The target is a flavin reductase family protein from Bacteroidaceae: MTKGNLNNLDKSFVQNLSNNWALVTSGASDNYNMMTVNWGGIGFLWNKPVLFIFIRPERYTFEFIEKYDYFSLSFLKDDFSNVHEVCGMQSGRYINKIKETNLNPIITKNGCMLFEESILSVECKKIYSHQMSQMNYENHEFHSMIKDKGSDHKMYIAEIIDIWVND

The binder is a minibinder, and its starting sequence is: GKKKKRILGFLLFFVVSPELTNEEFQKLFEEMREFYEKNSDDSEALREFAREKNEKNPKIRVFVLPIEEEEDE

Backbone model:
Amino acid sequence: MTKGNLNNLDKSFVQNLSNNWALVTSGASDNYNMMTVNWGGIGFLWNKPVLFIFIRPERYTFEFIEKYDYFSLSFLKDDFSNVHEVCGMQSGRYINKIKETNLNPIITKNGCMLFEESILSVECKKIYSHQMSQMNYENHEFHSMIKDKGSDHKMYIAEIIDIWVND
Amino acid sequence: GKKKKRILGFLLFFVVSPELTNEEFQKLFEEMREFYEKNSDDSEALREFAREKNEKNPKIRVFVLPIEEEEDE
């Protein structure tokens, strides 16, 4: 992967996330975990370009993202979409997602874990998080839908530190 | 005791229609970045910016979300 810039983020970021999904990866080189995410966006906070994602507290990756300052958001090449069957449907508590997916890790200078199989990876540093709660849902149908699948999500807002691309 | 809310900052974020071109997106992103750098702590300026963009361009929606912290007194 080679270093890109903010111009590599395009109009399709949110659509790509919702339709093609991404991997959120957190941890250290000797102990990391990843999961599929499909909600989020990009914006600006505290004079920084940011992105935000949502993770349920019961996911194994939650333990990693709570502990480590950095995470990556990776959009995989088309021929790796089967990775999301593992990383979206199964828990790293019970299977070795690294072995099951055969993804090749790359480590940035900040210790952030990326994957060679990505078309685009965003290196992120957490700057704010917020546990969503029932009190803040404007439409209880949305809360009912979320509650049927588990706990309310925690929102993570992160500074976009670097962007990494593959041709 | 009573609880107060303290504003820690403002998240300016946006979504775009698939009909927006990549060139239009890059122009919008840079314009938002430049505006935010000058106005990041000015709620009224950010909301007016969002309102103007939303009124003039049906292909985008711009939002301002205050980031709050409760303070105990």

The site on the target combines a greasy strand surface, including Ile42, Phe44, Leu45 and Phe52, with a more polar edge formed by Asn7, Asp10, Lys11 and Gln15. The binder meets it with two strands and a helix. In the first strand, Leu12 pairs backbone to backbone with the target's Phe44, while Leu11 and Phe13 pack against Phe52. On the helix, Phe25, Phe29 and Tyr36 cover the area from Asp10 to Asn47. In the second strand, Ile67 rests on Leu45 and Tyr128.

Every structure here is computed, and every verdict on binding is a prediction drawn from a modelled interface, not a measurement. Whether any of these designs really binds is unknown. Each round tests one or more mutations against the incumbent, the best design so far.

What happens if the helix swaps a greasy ring for a positive charge, Phe25 to Arg? The mutation is computed to be unfavorable, so the incumbent stays. Phe25 packs on the target's Asp10, Lys11 and Ile42, but the model finds no clear placement for Arg25. A likely reason is that arginine's charge suits neither Ile42 nor the nearby, like-charged Lys11.

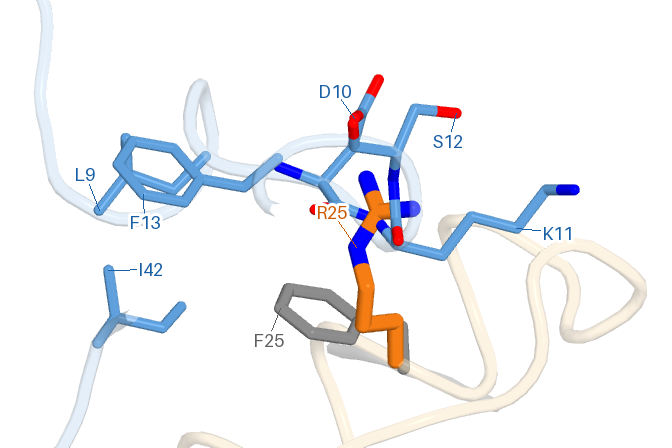
Phe25 to Arg, with the old side chain in gray, the new one in orange and target residues including Asp10, Lys11 and Ile42 in blue, laid onto the earlier design's pose. Each close-up shows one of several predicted models, with close polar atoms joined by dashes; a bond that most other predictions lack is treated as absent in the text.

Does trimming a loop side chain matter, Leu20 to Val? It is computed to be favorable, and Val20 joins the incumbent. The backbone at this position hydrogen-bonds to the target's Lys11 both before and after, so the listed contacts don't explain the gain.

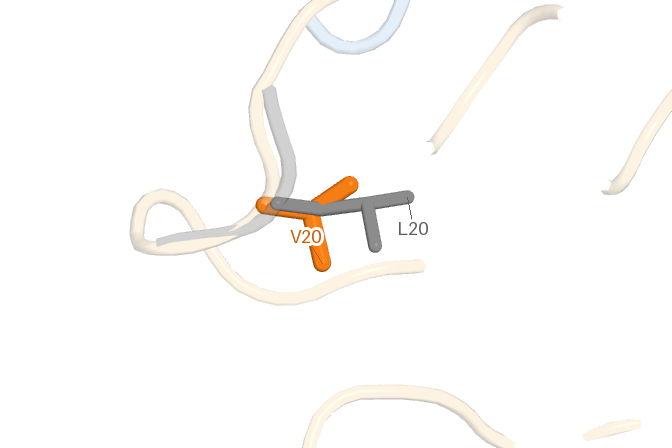
Leu20 to Val, in a loop position with no target residue close enough to be drawn.

Can the helix take two changes at once, Gln26 to Phe and Tyr36 to His? Together they are computed to be strongly unfavorable, and neither is kept. Before the change, Gln26's side chain hydrogen-bonds to the backbone of the target's Asn7 and Leu9, and Tyr36's to that of Trp46. Phenylalanine cannot replace the first of these bonds, which may contribute, but the round cannot divide the blame.

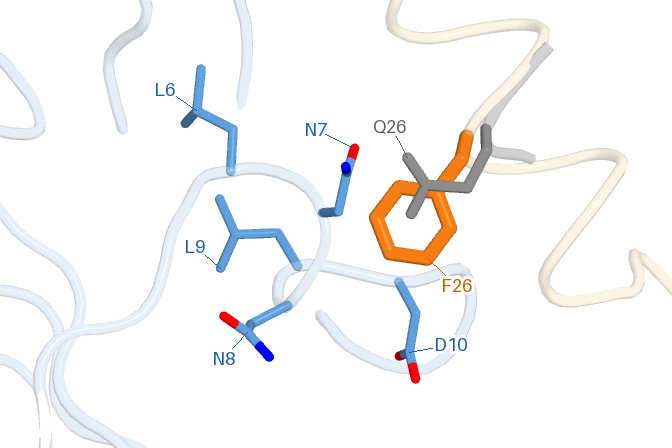
Gln26 to Phe near the target's Asn7, Leu9 and Asp10, laid onto the earlier design's pose.

What about a wider set: Leu8 to Met, Pro18 to Asp and Tyr36 to His? The trio is computed to be favorable and becomes part of the incumbent. Met8 keeps its backbone bond to the target's Trp46. Asp18 keeps the one to Lys11 and gains a hydrogen bond to Gln15, while His36 now bonds to the backbone of Phe44. The new polar contacts plausibly help, though Leu11 loses its packing on Leu45 and no single mutation can claim the credit.

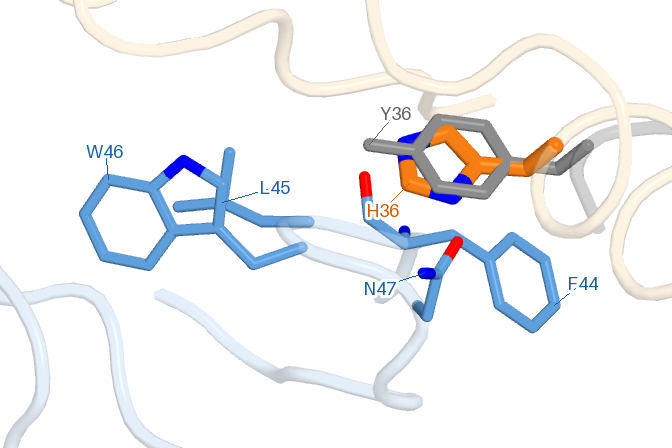
Tyr36 to His beside the target's Phe44, Leu45, Trp46 and Asn47.

How much can the greasy surface shrink, with Phe14 to Leu, Phe29 to Gly and Glu68 to Asp? This combination is computed to be strongly unfavorable and is dropped. Phe29 had packed on the target's Leu6, Ile42 and Phe44, and glycine has no side chain to do so. That is a reasonable suspect, but the three changes are not separated.

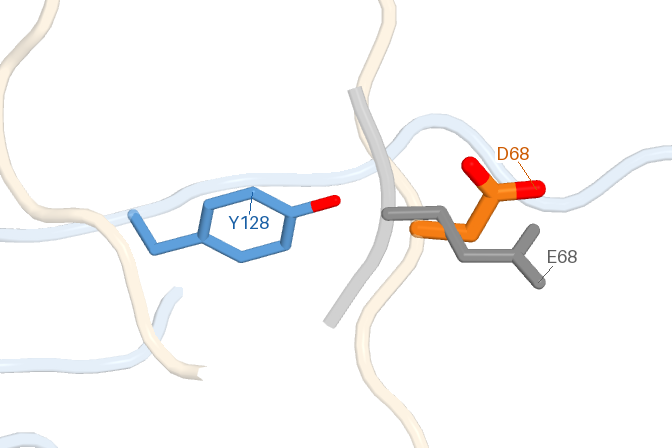
Glu68 to Asp near the target's Tyr128, laid onto the earlier design's pose.

Would reshaping several contacts work better, with Leu11 to Ile, His36 to Phe and Leu65 to Asn? The set is computed to be strongly unfavorable, so the incumbent is unchanged. Phe36 cannot make the side-chain hydrogen bond that His36 offers the backbone of Phe44, and Asn65 puts a polar group near the target's Met155. Either could hurt; the round doesn't say which does.

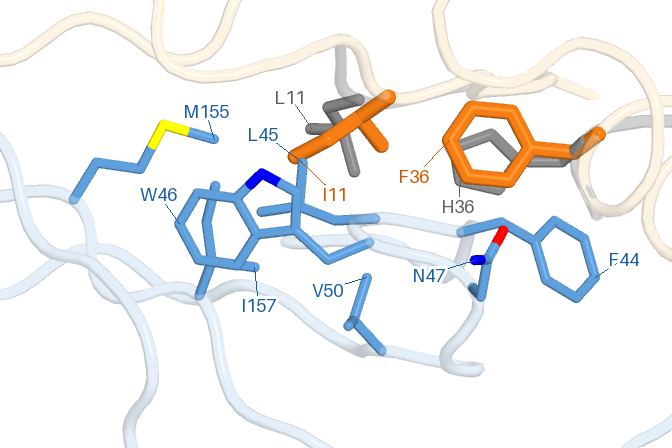
His36 to Phe and Leu11 to Ile, near target residues including Phe44, Leu45 and Val50, laid onto the earlier design's pose.

Does the loop need its aspartate, or can Asp18 go back to Pro? On its own, this reversal is computed to be strongly unfavorable, and Asp18 stays. Asp18 bonds to the target's Gln15 as well as Lys11. Proline's side chain has no polar group to offer Gln15, which probably accounts for part of the loss.

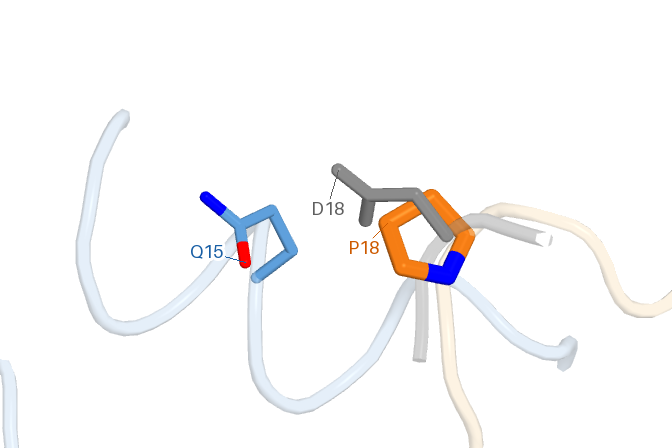
Asp18 to Pro near the target's Gln15.

What does one added hydroxyl do on the first strand, Phe13 to Tyr? The mutation is computed to be favorable, and Tyr13 enters the incumbent. The aromatic ring still packs on the target's Phe52. No new contact appears, so the source of the improvement remains open.

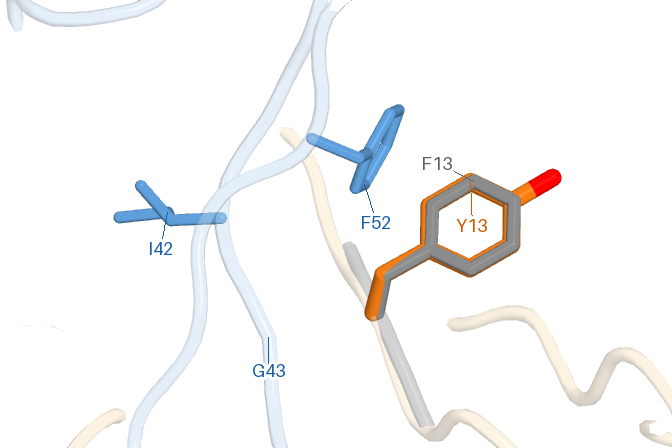
Phe13 to Tyr near the target's Ile42, Gly43 and Phe52.

Can slimmer or more flexible greasy side chains stand in, with Leu11 to Val and Phe25 to Met? The pair is computed to be strongly unfavorable and goes no further. Leu11 had packed on the target's Phe52, and Phe25 on Asp10, Lys11 and Ile42. Val11 is smaller and Met25 lacks a ring, so poorer packing is a fair inference, with the shares unknown.

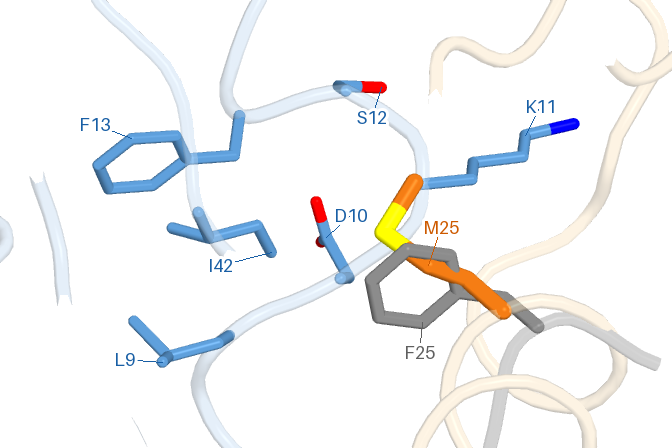
Phe25 to Met near target residues including Asp10, Lys11 and Ile42, laid onto the earlier design's pose.

Is Gln26 to Phe any different when it comes with Glu37 to Lys? This pair is computed to be neither favorable nor unfavorable, and the incumbent holds. Phe26 gives up the side-chain bonds to the backbone of Asn7 and Leu9 but packs on Asn7 and Asp10. Residue 37 only grazes Asn47 either way. The exchange of polar contacts for packing may roughly balance.

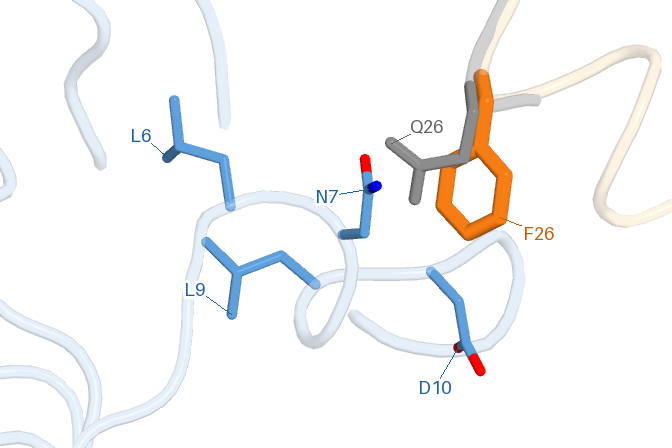
Gln26 to Phe near the target's Leu6, Asn7, Leu9 and Asp10.

Could the helix accept Asn22 to Asp together with His36 to Tyr? The two are computed to be strongly unfavorable, and both are rejected. Asn22 packs on Asp10 and Lys11, and its side chain bonds to Lys11's backbone. Asp22 would bring a negative charge close to the target's own Asp10, a possible source of repulsion, but the change at 36 may matter just as much.

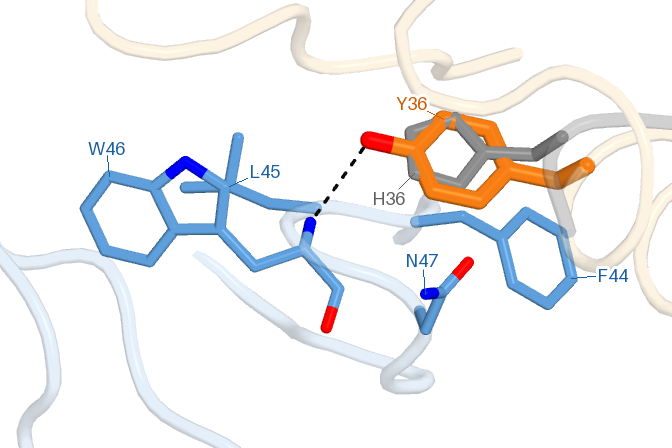
His36 to Tyr near the target's Phe44, Leu45, Trp46 and Asn47.

What if Gln26 to Phe is paired instead with Phe14 to Val? That combination is computed to be favorable, and both mutations are carried forward. Phe26 packs on the target's Asn7 and Asp10, and Phe29 also reaches Gly43. There are costs: Val14 makes only slight contact with Ile42, Phe25 no longer packs on Ile42, and the binder's Val15 loses its packing on the target's Val14. The contacts are mixed, so the gain belongs to the pair.

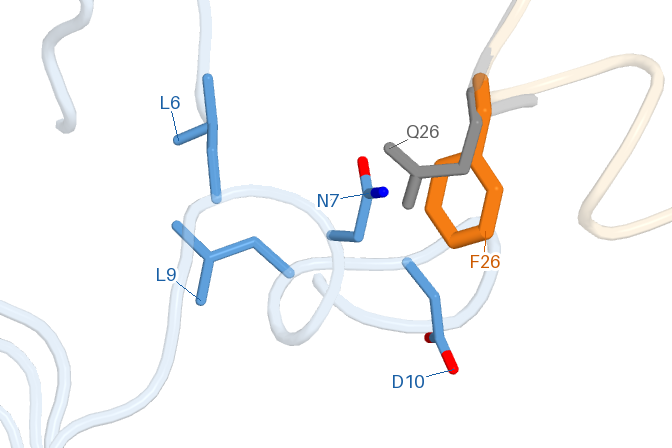
Gln26 to Phe near the target's Leu6, Asn7, Leu9 and Asp10.

Does the charge on the second strand count, Glu68 to Ser? The mutation is computed to be neutral, and Glu68 stays. The contact with the target's Tyr128 is made by the binder's backbone and survives the swap, which would explain why the side chain matters little.

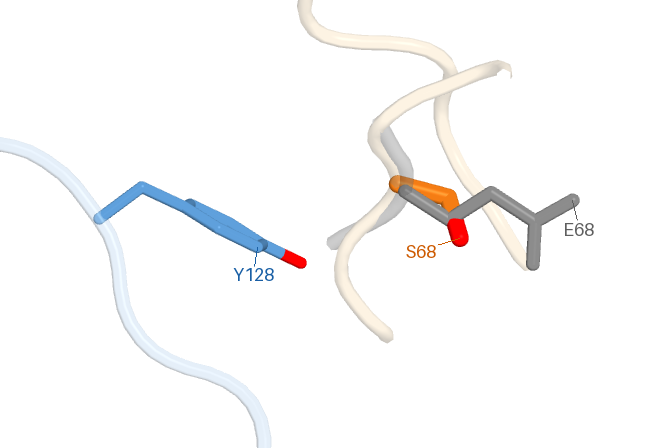
Glu68 to Ser near the target's Tyr128.

Can a large aromatic fill the loop position, Asp18 to Tyr? It is computed to be strongly unfavorable, so Asp18 remains. The model no longer places the residue with confidence. Tyrosine is far bulkier than aspartate and carries no negative charge, and either difference could upset the contacts with Lys11 and Gln15.

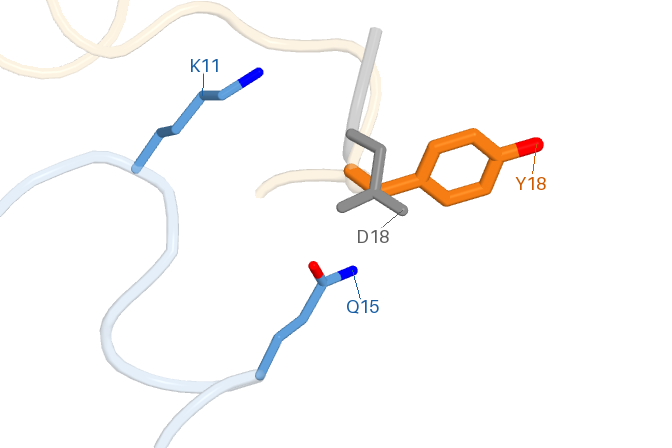
Asp18 to Tyr near the target's Lys11 and Gln15, laid onto the earlier design's pose.

Are two aromatic positions replaceable at once, with Tyr13 to Met and Phe29 to Asn? The double change is computed to be strongly unfavorable and is discarded. Tyr13 packs on the target's Phe52, and Phe29 on Leu6, Ile42, Gly43 and Phe44. Asparagine is a poor match for so greasy a pocket, though Met13 may share the blame.

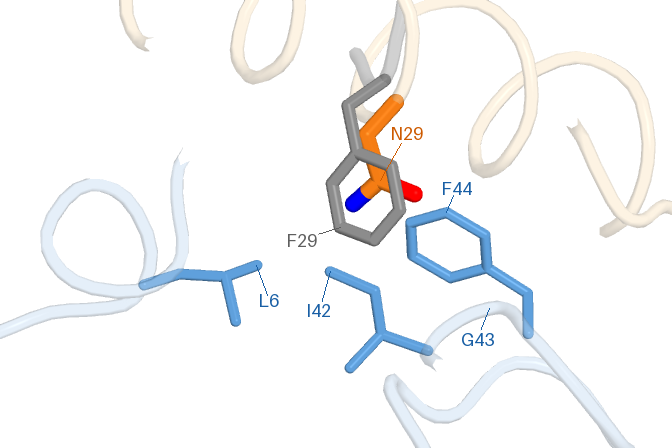
Phe29 to Asn near the target's Leu6, Ile42, Gly43 and Phe44, laid onto the earlier design's pose.

Is any greasy side chain enough at 25, as in Phe25 to Leu? By itself, this mutation is computed to be strongly unfavorable, and Phe25 stays. The phenylalanine packs on the target's Asp10 and Lys11. Leucine is greasy too, but smaller and without a ring, so it probably covers them less well.

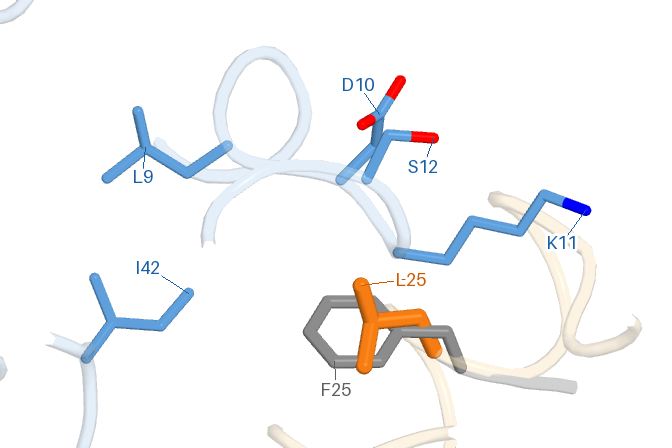
Phe25 to Leu near target residues including Asp10, Lys11 and Ile42, laid onto the earlier design's pose.

If a hydroxyl is acceptable at 13, is it also acceptable at 29, with Phe29 to Tyr? Here it is computed to be strongly unfavorable, and the incumbent keeps Phe29. The ring sits among Leu6, Ile42, Gly43 and Phe44, where an added polar group is likely to be unwelcome.

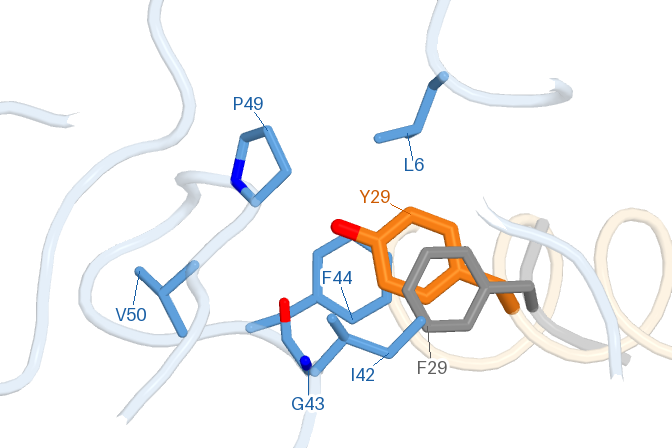
Phe29 to Tyr near target residues including Leu6, Ile42 and Phe44, laid onto the earlier design's pose.

Does the first strand care about methionine, or will Met8 to Leu do? The swap is computed to make no real difference, and Met8 stays. Both residues use their backbone to bond with the target's Trp46, so a change between two greasy side chains leaves that contact intact.

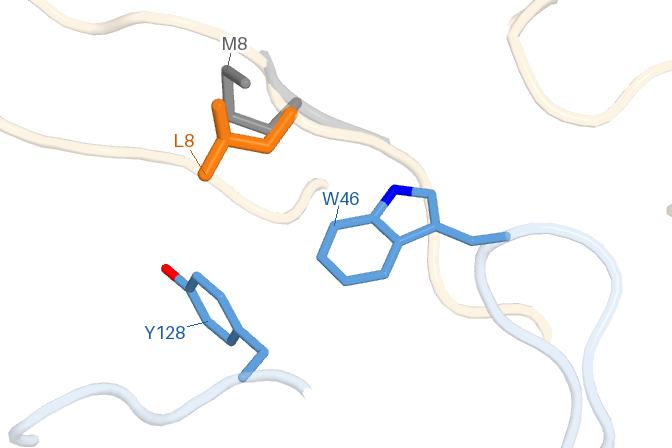
Met8 to Leu near the target's Trp46 and Tyr128.

What if both elements become purely greasy here, with Val15 to Leu and His36 to Val? The pair is computed to be strongly unfavorable, and neither is adopted. Leu15 gains packing on the target's Val14, while Val36 keeps Phe44 but loses Leu45. That modest loss hardly explains so large a drop, and the two effects cannot be told apart.

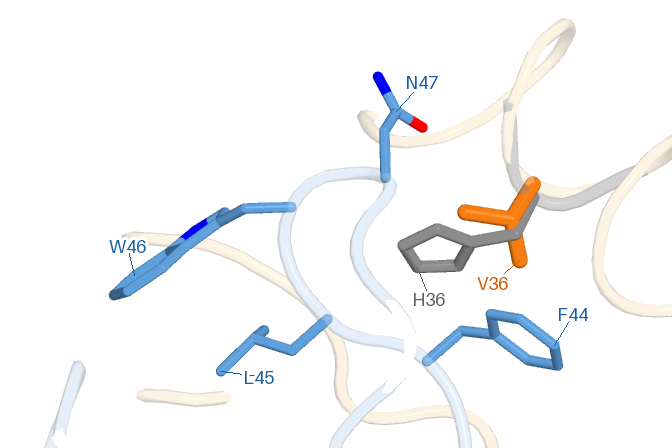
His36 to Val near the target's Phe44, Leu45, Trp46 and Asn47.

The overall best is therefore the incumbent carrying Met8, Tyr13, Val14, Asp18, Val20, Phe26 and His36, computed to be strongly favorable relative to the start: GKKKKRIMGFLLYVVVSDEVTNEEFFKLFEEMREFHEKNSDDSEALREFAREKNEKNPKIRVFVLPIEEEEDE

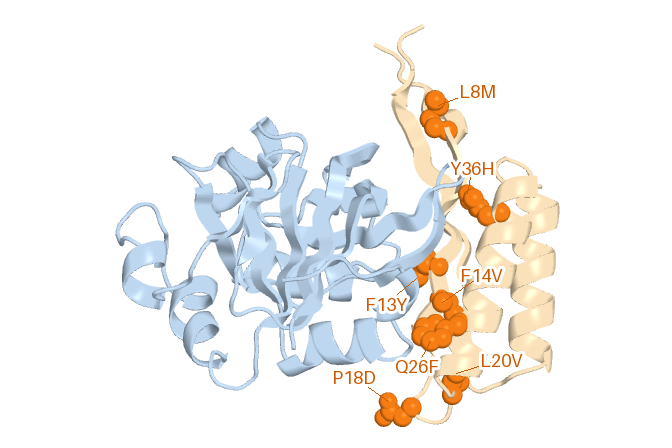
The whole final complex, with the target in pale blue, the binder in pale orange and the side chains that differ from the start as orange spheres.

What does this target want from a binder? The predictions favor phenylalanine at two helix positions above all. At 25, arginine and leucine each fail alone, and methionine fails in a pair. At 29, even tyrosine fails alone, so a plain, greasy ring looks best against Leu6, Ile42 and Phe44. In the loop, they favor aspartate at 18, beside Lys11 and Gln15, over proline or tyrosine.

On the first strand, tyrosine is preferred to phenylalanine at 13, facing Phe52. Leucine at 11 is the safer choice, though isoleucine and valine were tried there only alongside other changes. Histidine at 36 comes with the same caution: phenylalanine, tyrosine and valine all lose in its place, but never alone. Phe26 depends on its company, and is favored here together with Val14.

Where the binder's backbone makes the contact, the side chain can be freer: 8 accepts leucine or methionine, and 68 accepts glutamate or serine. That is no general rule, since 18 and 20 also make backbone bonds and yet respond to side-chain changes. The main things to avoid are charge or lost bulk at 25, polar groups at 29, and giving up the aspartate at 18.